# A minibinder against the helical surface of FliS

A lone tryptophan lies among the helices of FliS, the flagellar secretion chaperone of Bacillales. In the starting model, a 63-residue minibinder covered it with the end of its second helix and the following loop, while its first and third helices lay against other parts of the target.

Target sequence: MIGGNSVNPSEIYQRNQVTTARPEELTLMLYNGGIKFLQQAKAAIDKKDIAKAHSHITRVQDIVTELMVTLNMDYEISKTILPLYEYMKRRLIEANMAKDSEILNEIEGMFQELRTTWAQAMKQAKSV

Starting binder: DPALQIVKDAIKTLQEAQEKLKTAGGEERERLLRELAAAMKIVYDILFNHGPTKKSVKRGLFE

Co-folded model of the target and the binder:
């Protein structure tokens, strides 16, 4: 249908959201992406599609790496957040080796907590 | 997770201080403003302690 087109309309919209995003929104987009790929990885495991599961979990590993390498360690709170990301990446690697949906559930819960906390912080910052 | 709890506590402190400031005066108001400033620093720190670029986000989500 769109074999000669490298992006579909929904992806074009999502890319435009990145182009116009504020800095704090960029981090939230990574959390949302992580949740999406985790859900897709679990669905792939349920269907015994190991190649897709590997691809989706690897994508989440890459998202966590991006969060880690872009963390500014001049902020004191970052010293508390970095170990959390390190744990998440280690568990994701373990989940990818074992194709273990229970580990993916754990990491999705951690992503949901990050996303919720981040969204609350953004709302609080705007309400001043 | 202890890291996220620090942020959640700061948000709760902020919301409580903002509510109390609606009726506070004198020394209570000054204390609440200092409390609010400290809690807002934590909120701002978590929001800006990451520096993902638009390029890195596109890589993570689409590439």
């Amino acid at each position: 249908m769109i074999g000669g087109n490298s992006v579909n309309p929904s992806e074009i919209y999502q890319r435009n959201q990145v182009t116009t995003a504020r800095p704090e929104e960029l981090t939230l987009m990574l959390y949302n992406g992580g949740i999406k790929f985790l859900q897709q990885a679990k669905a792939a495991i349920d269907k015994k599609d190991i190649a897709k599961a590997h691809s989706h979990i690897t994508r989440v590993q890459d998202i966590v790496t991006e969060l880690m390498v872009t963390l500014n360690m001049d902020y004191e709170i970052s010293k508390t957040i970095l170990p959390l990301y390190e744990y998440m990446k280690r568990r994701l690697i373990e989940a990818n080796m074992a194709k273990d949906s229970e580990i993916l559930n754990e990491i999705e819960g951690m992503f949901q907590e990050l996303r919720t906390t981040w969204a609350q912080a953004m709302k609080q910052a705007k309400s001043v | 997770d202890p890291a996220l709890q620090i942020v959640k506590d700061a948000i709760k402190t902020l919301q409580e201080a903002q509510e109390k400031l609606k009726t506070a005066g004198g020394e209570e108001r000054e204390r609440l403003l200092r409390e609010l400033a400290a809690a807002m620093k934590i909120v701002y720190d978590i929001l800006f302690n990451h520096g993902p670029t638009k390029k890195s986000v596109k890589r993570g989500l689409f590439e």

All structures were computed, and the effect of each substitution was judged from how a model rated the predicted interface, not from measurement.

## The binder's first and third helices

Round 1 made L4→Y in the binder's first helix, where leucine rested against target L84, E113, L114 and T117. Computed binding went down. The variant could not be placed reliably, though a bulky phenol may have fitted this patch less well than leucine.

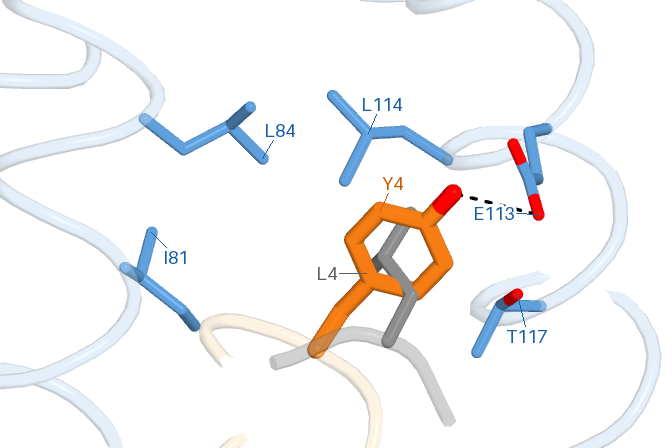
Binder L4→Y near target L84, E113, L114 and T117, with the old side chain gray, the new one orange and target residues blue. The close-ups each come from a single predicted structure, whose polar contacts are dashed; the text counts only contacts that most of the models share.

Round 2 tested S56→K in the third helix, replacing a serine that hydrogen-bonded to target E66. The calculation disfavored it. Lysine might have been expected to suit a nearby carboxylate, and without a dependable pose the result remained unexplained.

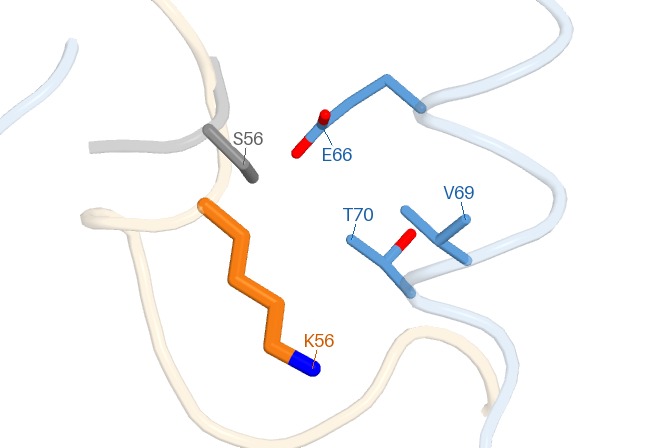
Binder S56→K beside target E66, V69 and T70.

In round 3, K54→N replaced a lysine that lay along target V18, T19 and L26 and hydrogen-bonded to the T19 backbone. Computed binding stayed about level, and lysine was kept. The variant's placement was too uncertain to show what asparagine touched.

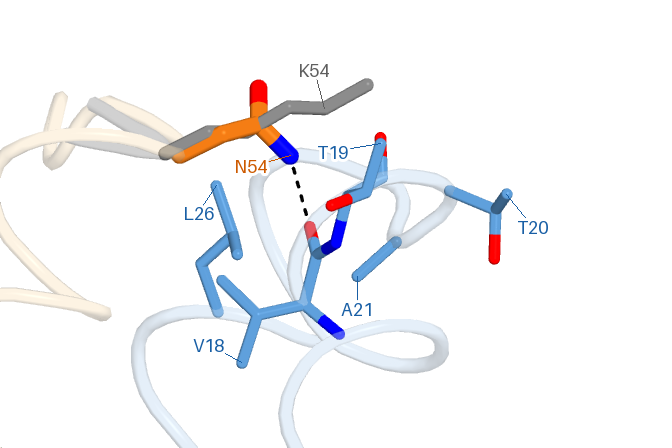
Binder K54→N with target V18, T19 and L26.

Round 4 introduced K8→M at a first-helix lysine that formed a salt bridge with target E113. By the model, this variant was less likely to bind, leaving the starting design as the incumbent. No trustworthy pose emerged, but neutral methionine cannot form that charge pair, a plausible cost.

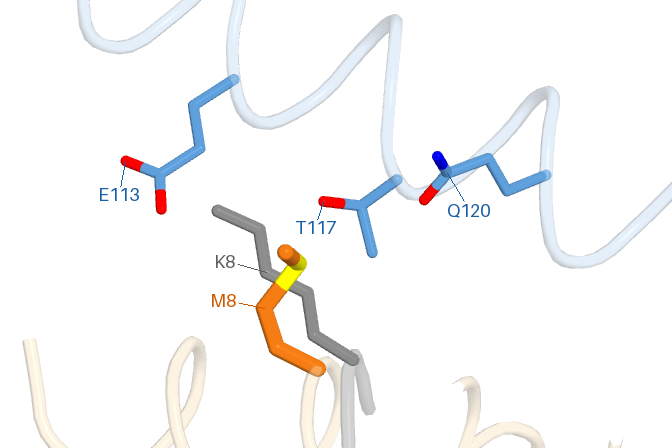
Binder K8→M laid onto the earlier design's pose, near target E113, T117 and Q120.

Round 5 made G60→L in the third helix, where glycine only grazed target F37, R59 and I63. Computed binding went up sharply, and the variant became the incumbent. Leucine contacted target L30, D62, I63 and E66, and its backbone hydrogen-bonded to target R59, while binder V57 reached target M29. The side chain probably covered nonpolar surface that glycine had left open, and may also have steadied the helix.

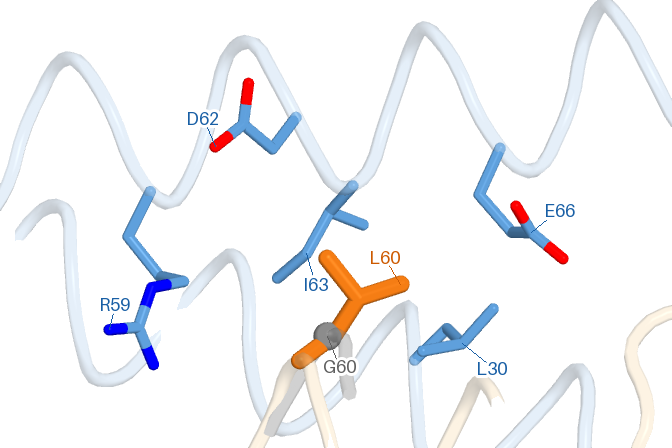
Binder G60→L among target L30, R59, D62, I63 and E66.

Round 6 tried I11→K at a first-helix residue that touched target Q120 in the new incumbent. It was strongly disfavored by the calculation. The complex was not predicted with confidence, so a penalty for partly burying a charge was only a possible explanation.

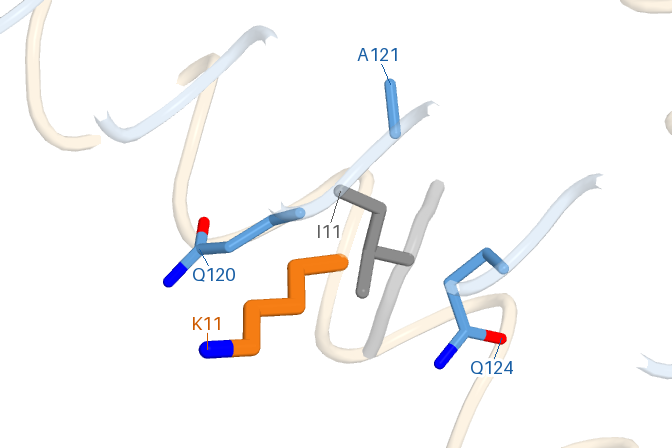
Binder I11→K laid onto the earlier design's pose, near target Q120, A121 and Q124.

In round 7, E63→R reversed the side-chain charge at the binder's C terminus, which made only glancing contact with target R59. Computed binding was essentially unchanged, and glutamate stayed. The arginine sat near the like charge of target R59, while the backbone of binder L61 gained a hydrogen bond to that residue. These effects may have offset each other.

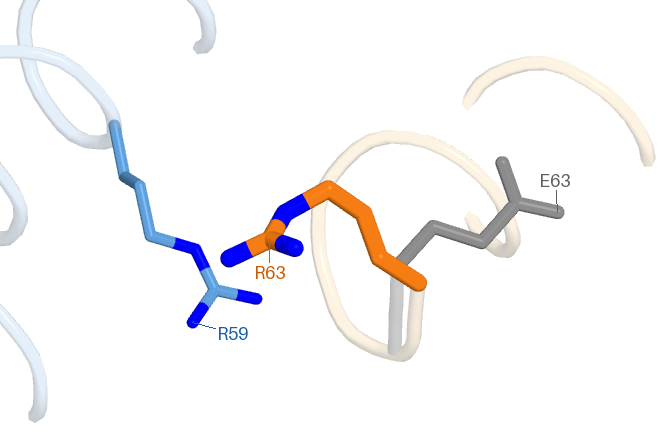
Binder E63→R next to target R59.

Round 8 applied S56→H to the serine bonded to target E66. By the model, the variant was about as likely to bind as the incumbent, which was retained. Histidine preserved both the hydrogen bond and the packing, apparently standing in for serine, although binder L4, P52 and V57 lost contact with target T117, T27 and M29, respectively.

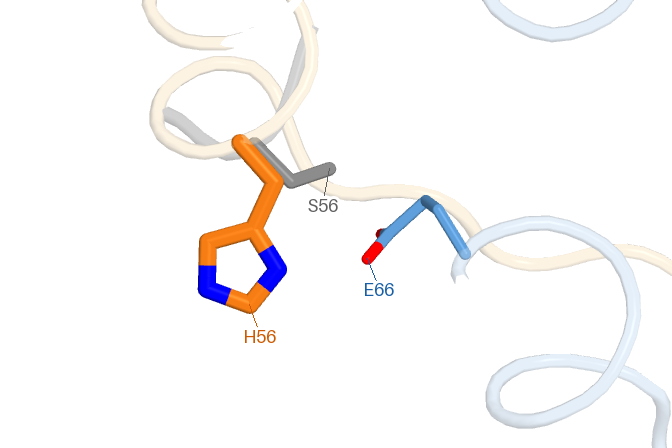
Binder S56→H facing target E66.

## The surface around target I77 and W118

Round 9 made D45→L in the second helix, where aspartate lay against target Y75. Computed binding fell. Leucine still touched Y75, and binder M40 and F48 gained contacts with target A125 and E24, so the contacts did not account for the decline.

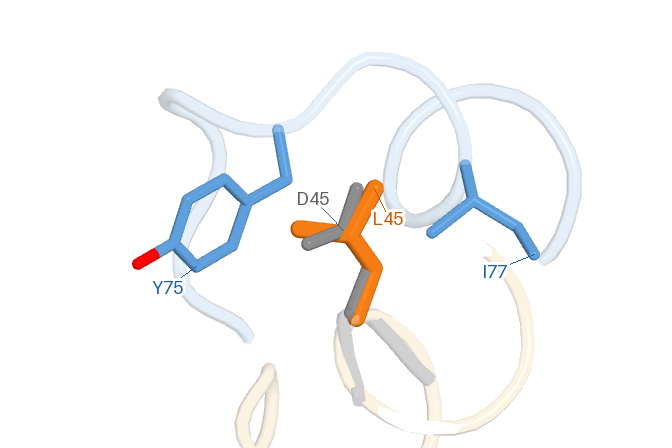
Binder D45→L beside target Y75 and I77.

In round 10, N49→G removed a side chain at the end of the second helix that touched target Y75 and hydrogen-bonded to target S78. The calculation favored the substitution, and it was carried forward. Both interactions disappeared, but the main-chain hydrogen bond with target N72 persisted, and binder I6 and V7 now reached target I77. Glycine may have eased the turn out of the helix and let the binder settle closer.

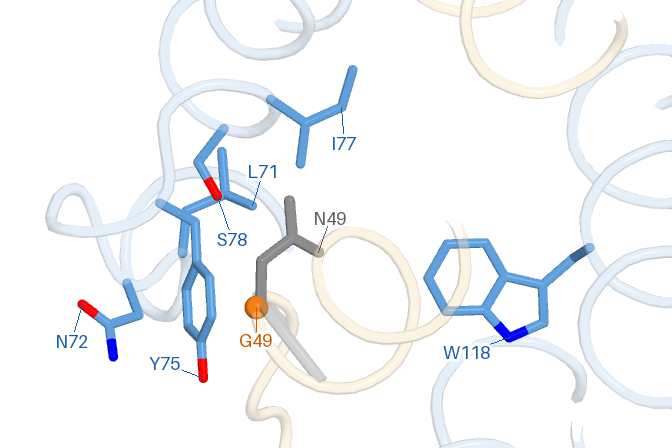
Binder N49→G with target N72, Y75, I77 and S78.

Round 11 tested V7→W in the first helix, at a valine touching target I77 and T117. The variant was more likely to bind, by the model, and became the incumbent. Tryptophan kept those partners and added target I81, L114 and W118, suggesting that its broad ring filled a hydrophobic recess too large for valine. Nearby, binder I6 gained contact with target T80 and binder L4 moved off target L84.

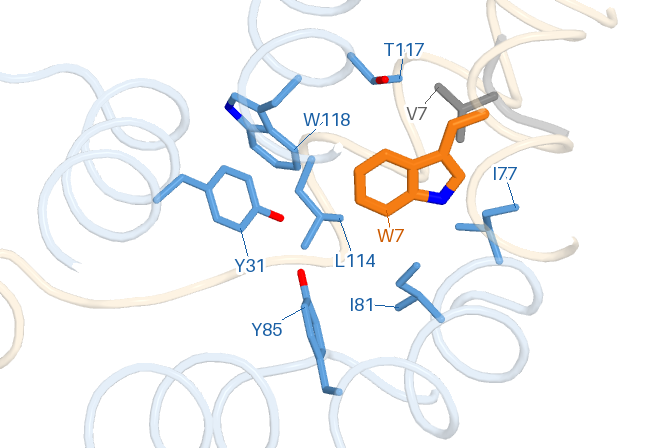
Binder V7→W among target I77, I81, L114, T117 and W118.

Round 12 placed G51→P in the loop after the second helix, where glycine shared a main-chain hydrogen bond with target T70. Computed binding went down steeply. Proline touched target P23, but the T70 bond was gone, and neighboring binder H50 lost its hydrogen bond to target Y85 and its contacts with T27 and L71. Proline has no amide hydrogen and restricts the backbone, which probably distorted the loop.

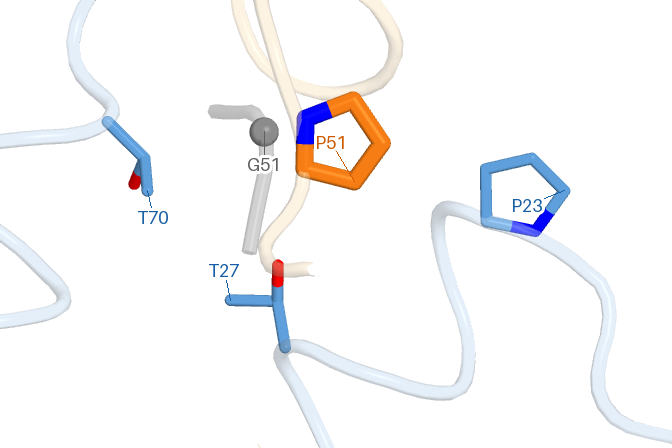
Binder G51→P near target P23, T27 and T70.

In round 13, H50→L replaced the histidine that nestled among target T27, L71, Y85 and W118 and hydrogen-bonded to Y85. By the model, the variant was far less likely to bind. Leucine touched target T27, L67, L71 and W118 but not Y85, and binder W7 lost contact with target L114. This pocket appeared to need a polar ring able to pair with the tyrosine hydroxyl, beyond nonpolar bulk alone.

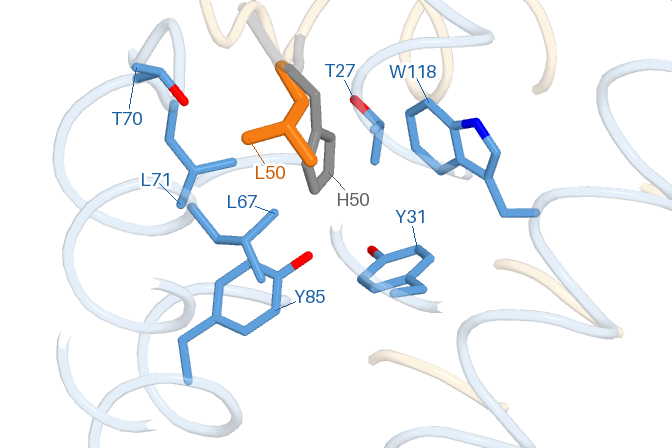
Binder H50→L among target T27, L67, L71, Y85 and W118.

## From target L84 to the C-terminal helix

Round 14 made D1→S at the binder's N terminus, which rested on target L84. Computed binding went up, and serine was adopted. It touched the same residue, so the contacts offered no explanation, although a neutral side chain may have suited a nonpolar neighbor better than a carboxylate.

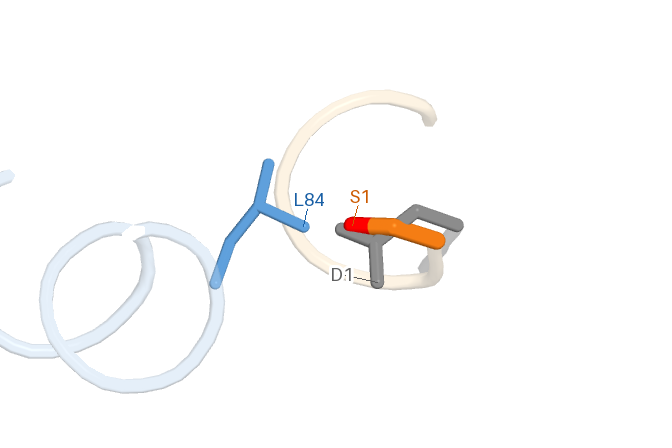
Binder D1→S next to target L84.

Round 15 tried I46→F in the second helix, where isoleucine contacted target I77 and W118. The substitution was disfavored by the calculation. Phenylalanine kept W118 but left I77 for target T117 and A121, and first-helix contacts shifted, with binder A3 losing target I81 and binder L4 losing T117. The larger ring may have crowded the surface already occupied by binder W7.

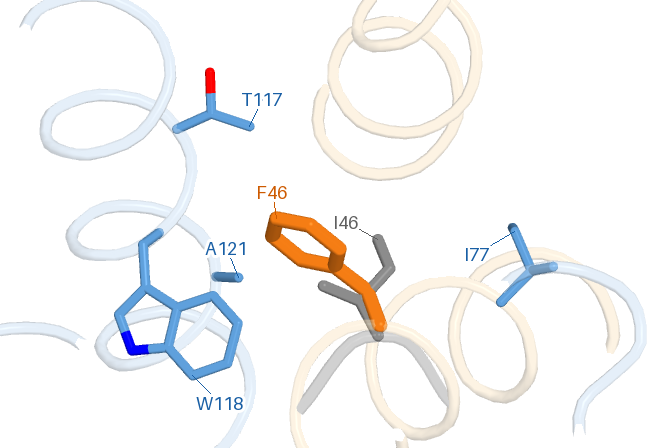
Binder I46→F with target I77, T117, W118 and A121.

In round 16, L14→A shortened a first-helix side chain lying against target Q124. The model rated this variant more likely to bind, making it the incumbent. Alanine still touched Q124, binder Q18 gained hydrogen bonds to target Q124 and the S127 backbone, and binder M40 also reached Q124, while binder I11 lost target T117. The smaller residue probably made room for these polar groups to meet.

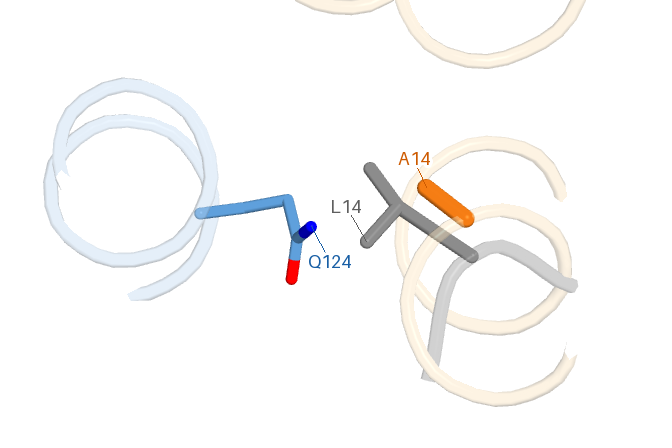
Binder L14→A beside target Q124.

## The third helix at target E66 and T19

Round 17 repeated S56→K on the current incumbent, whose serine still hydrogen-bonded to target E66. Computed binding held roughly steady, and serine remained. Lysine lay against E66 without the hydrogen bond, suggesting that the bond was dispensable here. The contrast with round 2 indicated that the substitution's effect depended on the rest of the design.

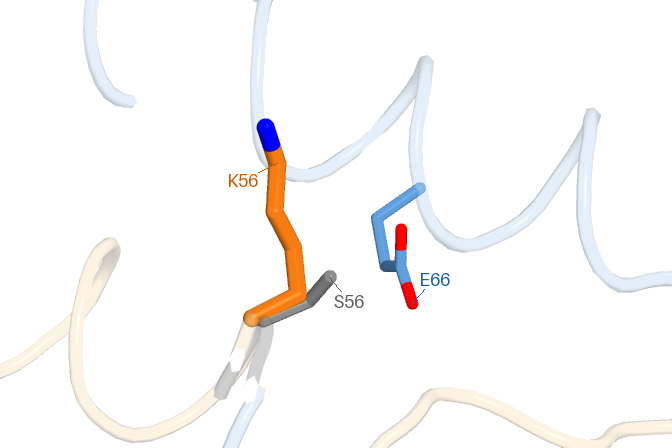
Binder S56→K facing target E66.

Round 18 made K54→R at the lysine that spanned target V18, T19 and L26 and bonded to the T19 backbone. The calculation showed no clear preference, so the incumbent stood. Arginine kept the packing and hydrogen-bonded to the backbones of target V18, T19 and A21. However, binder G51 lost its bond to target T70 and binder V57 left target M29, which may have canceled any gain.

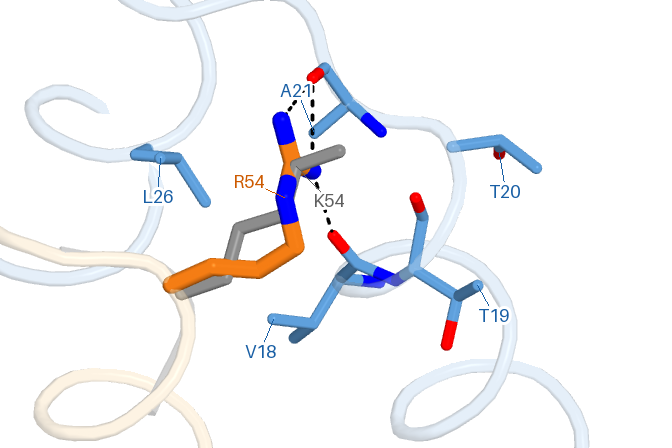
Binder K54→R with target V18, T19, A21 and L26.

## The interface as a whole

The best design was the incumbent from round 16, carrying D1→S, V7→W, L14→A, N49→G and G60→L. By the model, it was far more likely to bind than the start, and its interface was predicted with confidence.

Final binder: SPALQIWKDAIKTAQEAQEKLKTAGGEERERLLRELAAAMKIVYDILFGHGPTKKSVKRLLFE

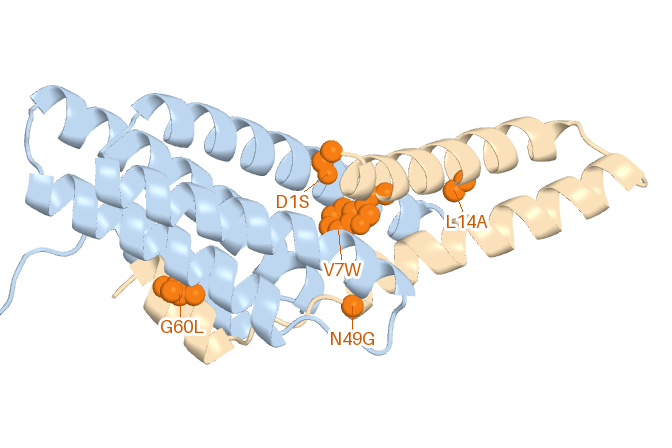
The final complex, with the target pale blue, the binder pale orange and side chains that differ from the start as orange spheres.

The predictions favored large nonpolar side chains where FliS had room for them: leucine at binder position 60, against target I63, and tryptophan at position 7, among target I77, I81, L114 and W118. In the binder's loop, they favored histidine at 50, paired with target Y85, and glycine at 51, bonded to the target T70 backbone. Small residues were preferred at binder positions 1, 14 and 49, aliphatic ones at 4, 11 and 46, and lysine at 8, opposite target E113. Nothing tried at binder positions 54, 56 or 63 raised computed binding.

The calculation most strongly disfavored lysine at binder position 11, leucine at 50 and proline at 51. It also disfavored the aromatic rings tried at 4 and 46, and nonpolar replacements for the charges at 8 and 45.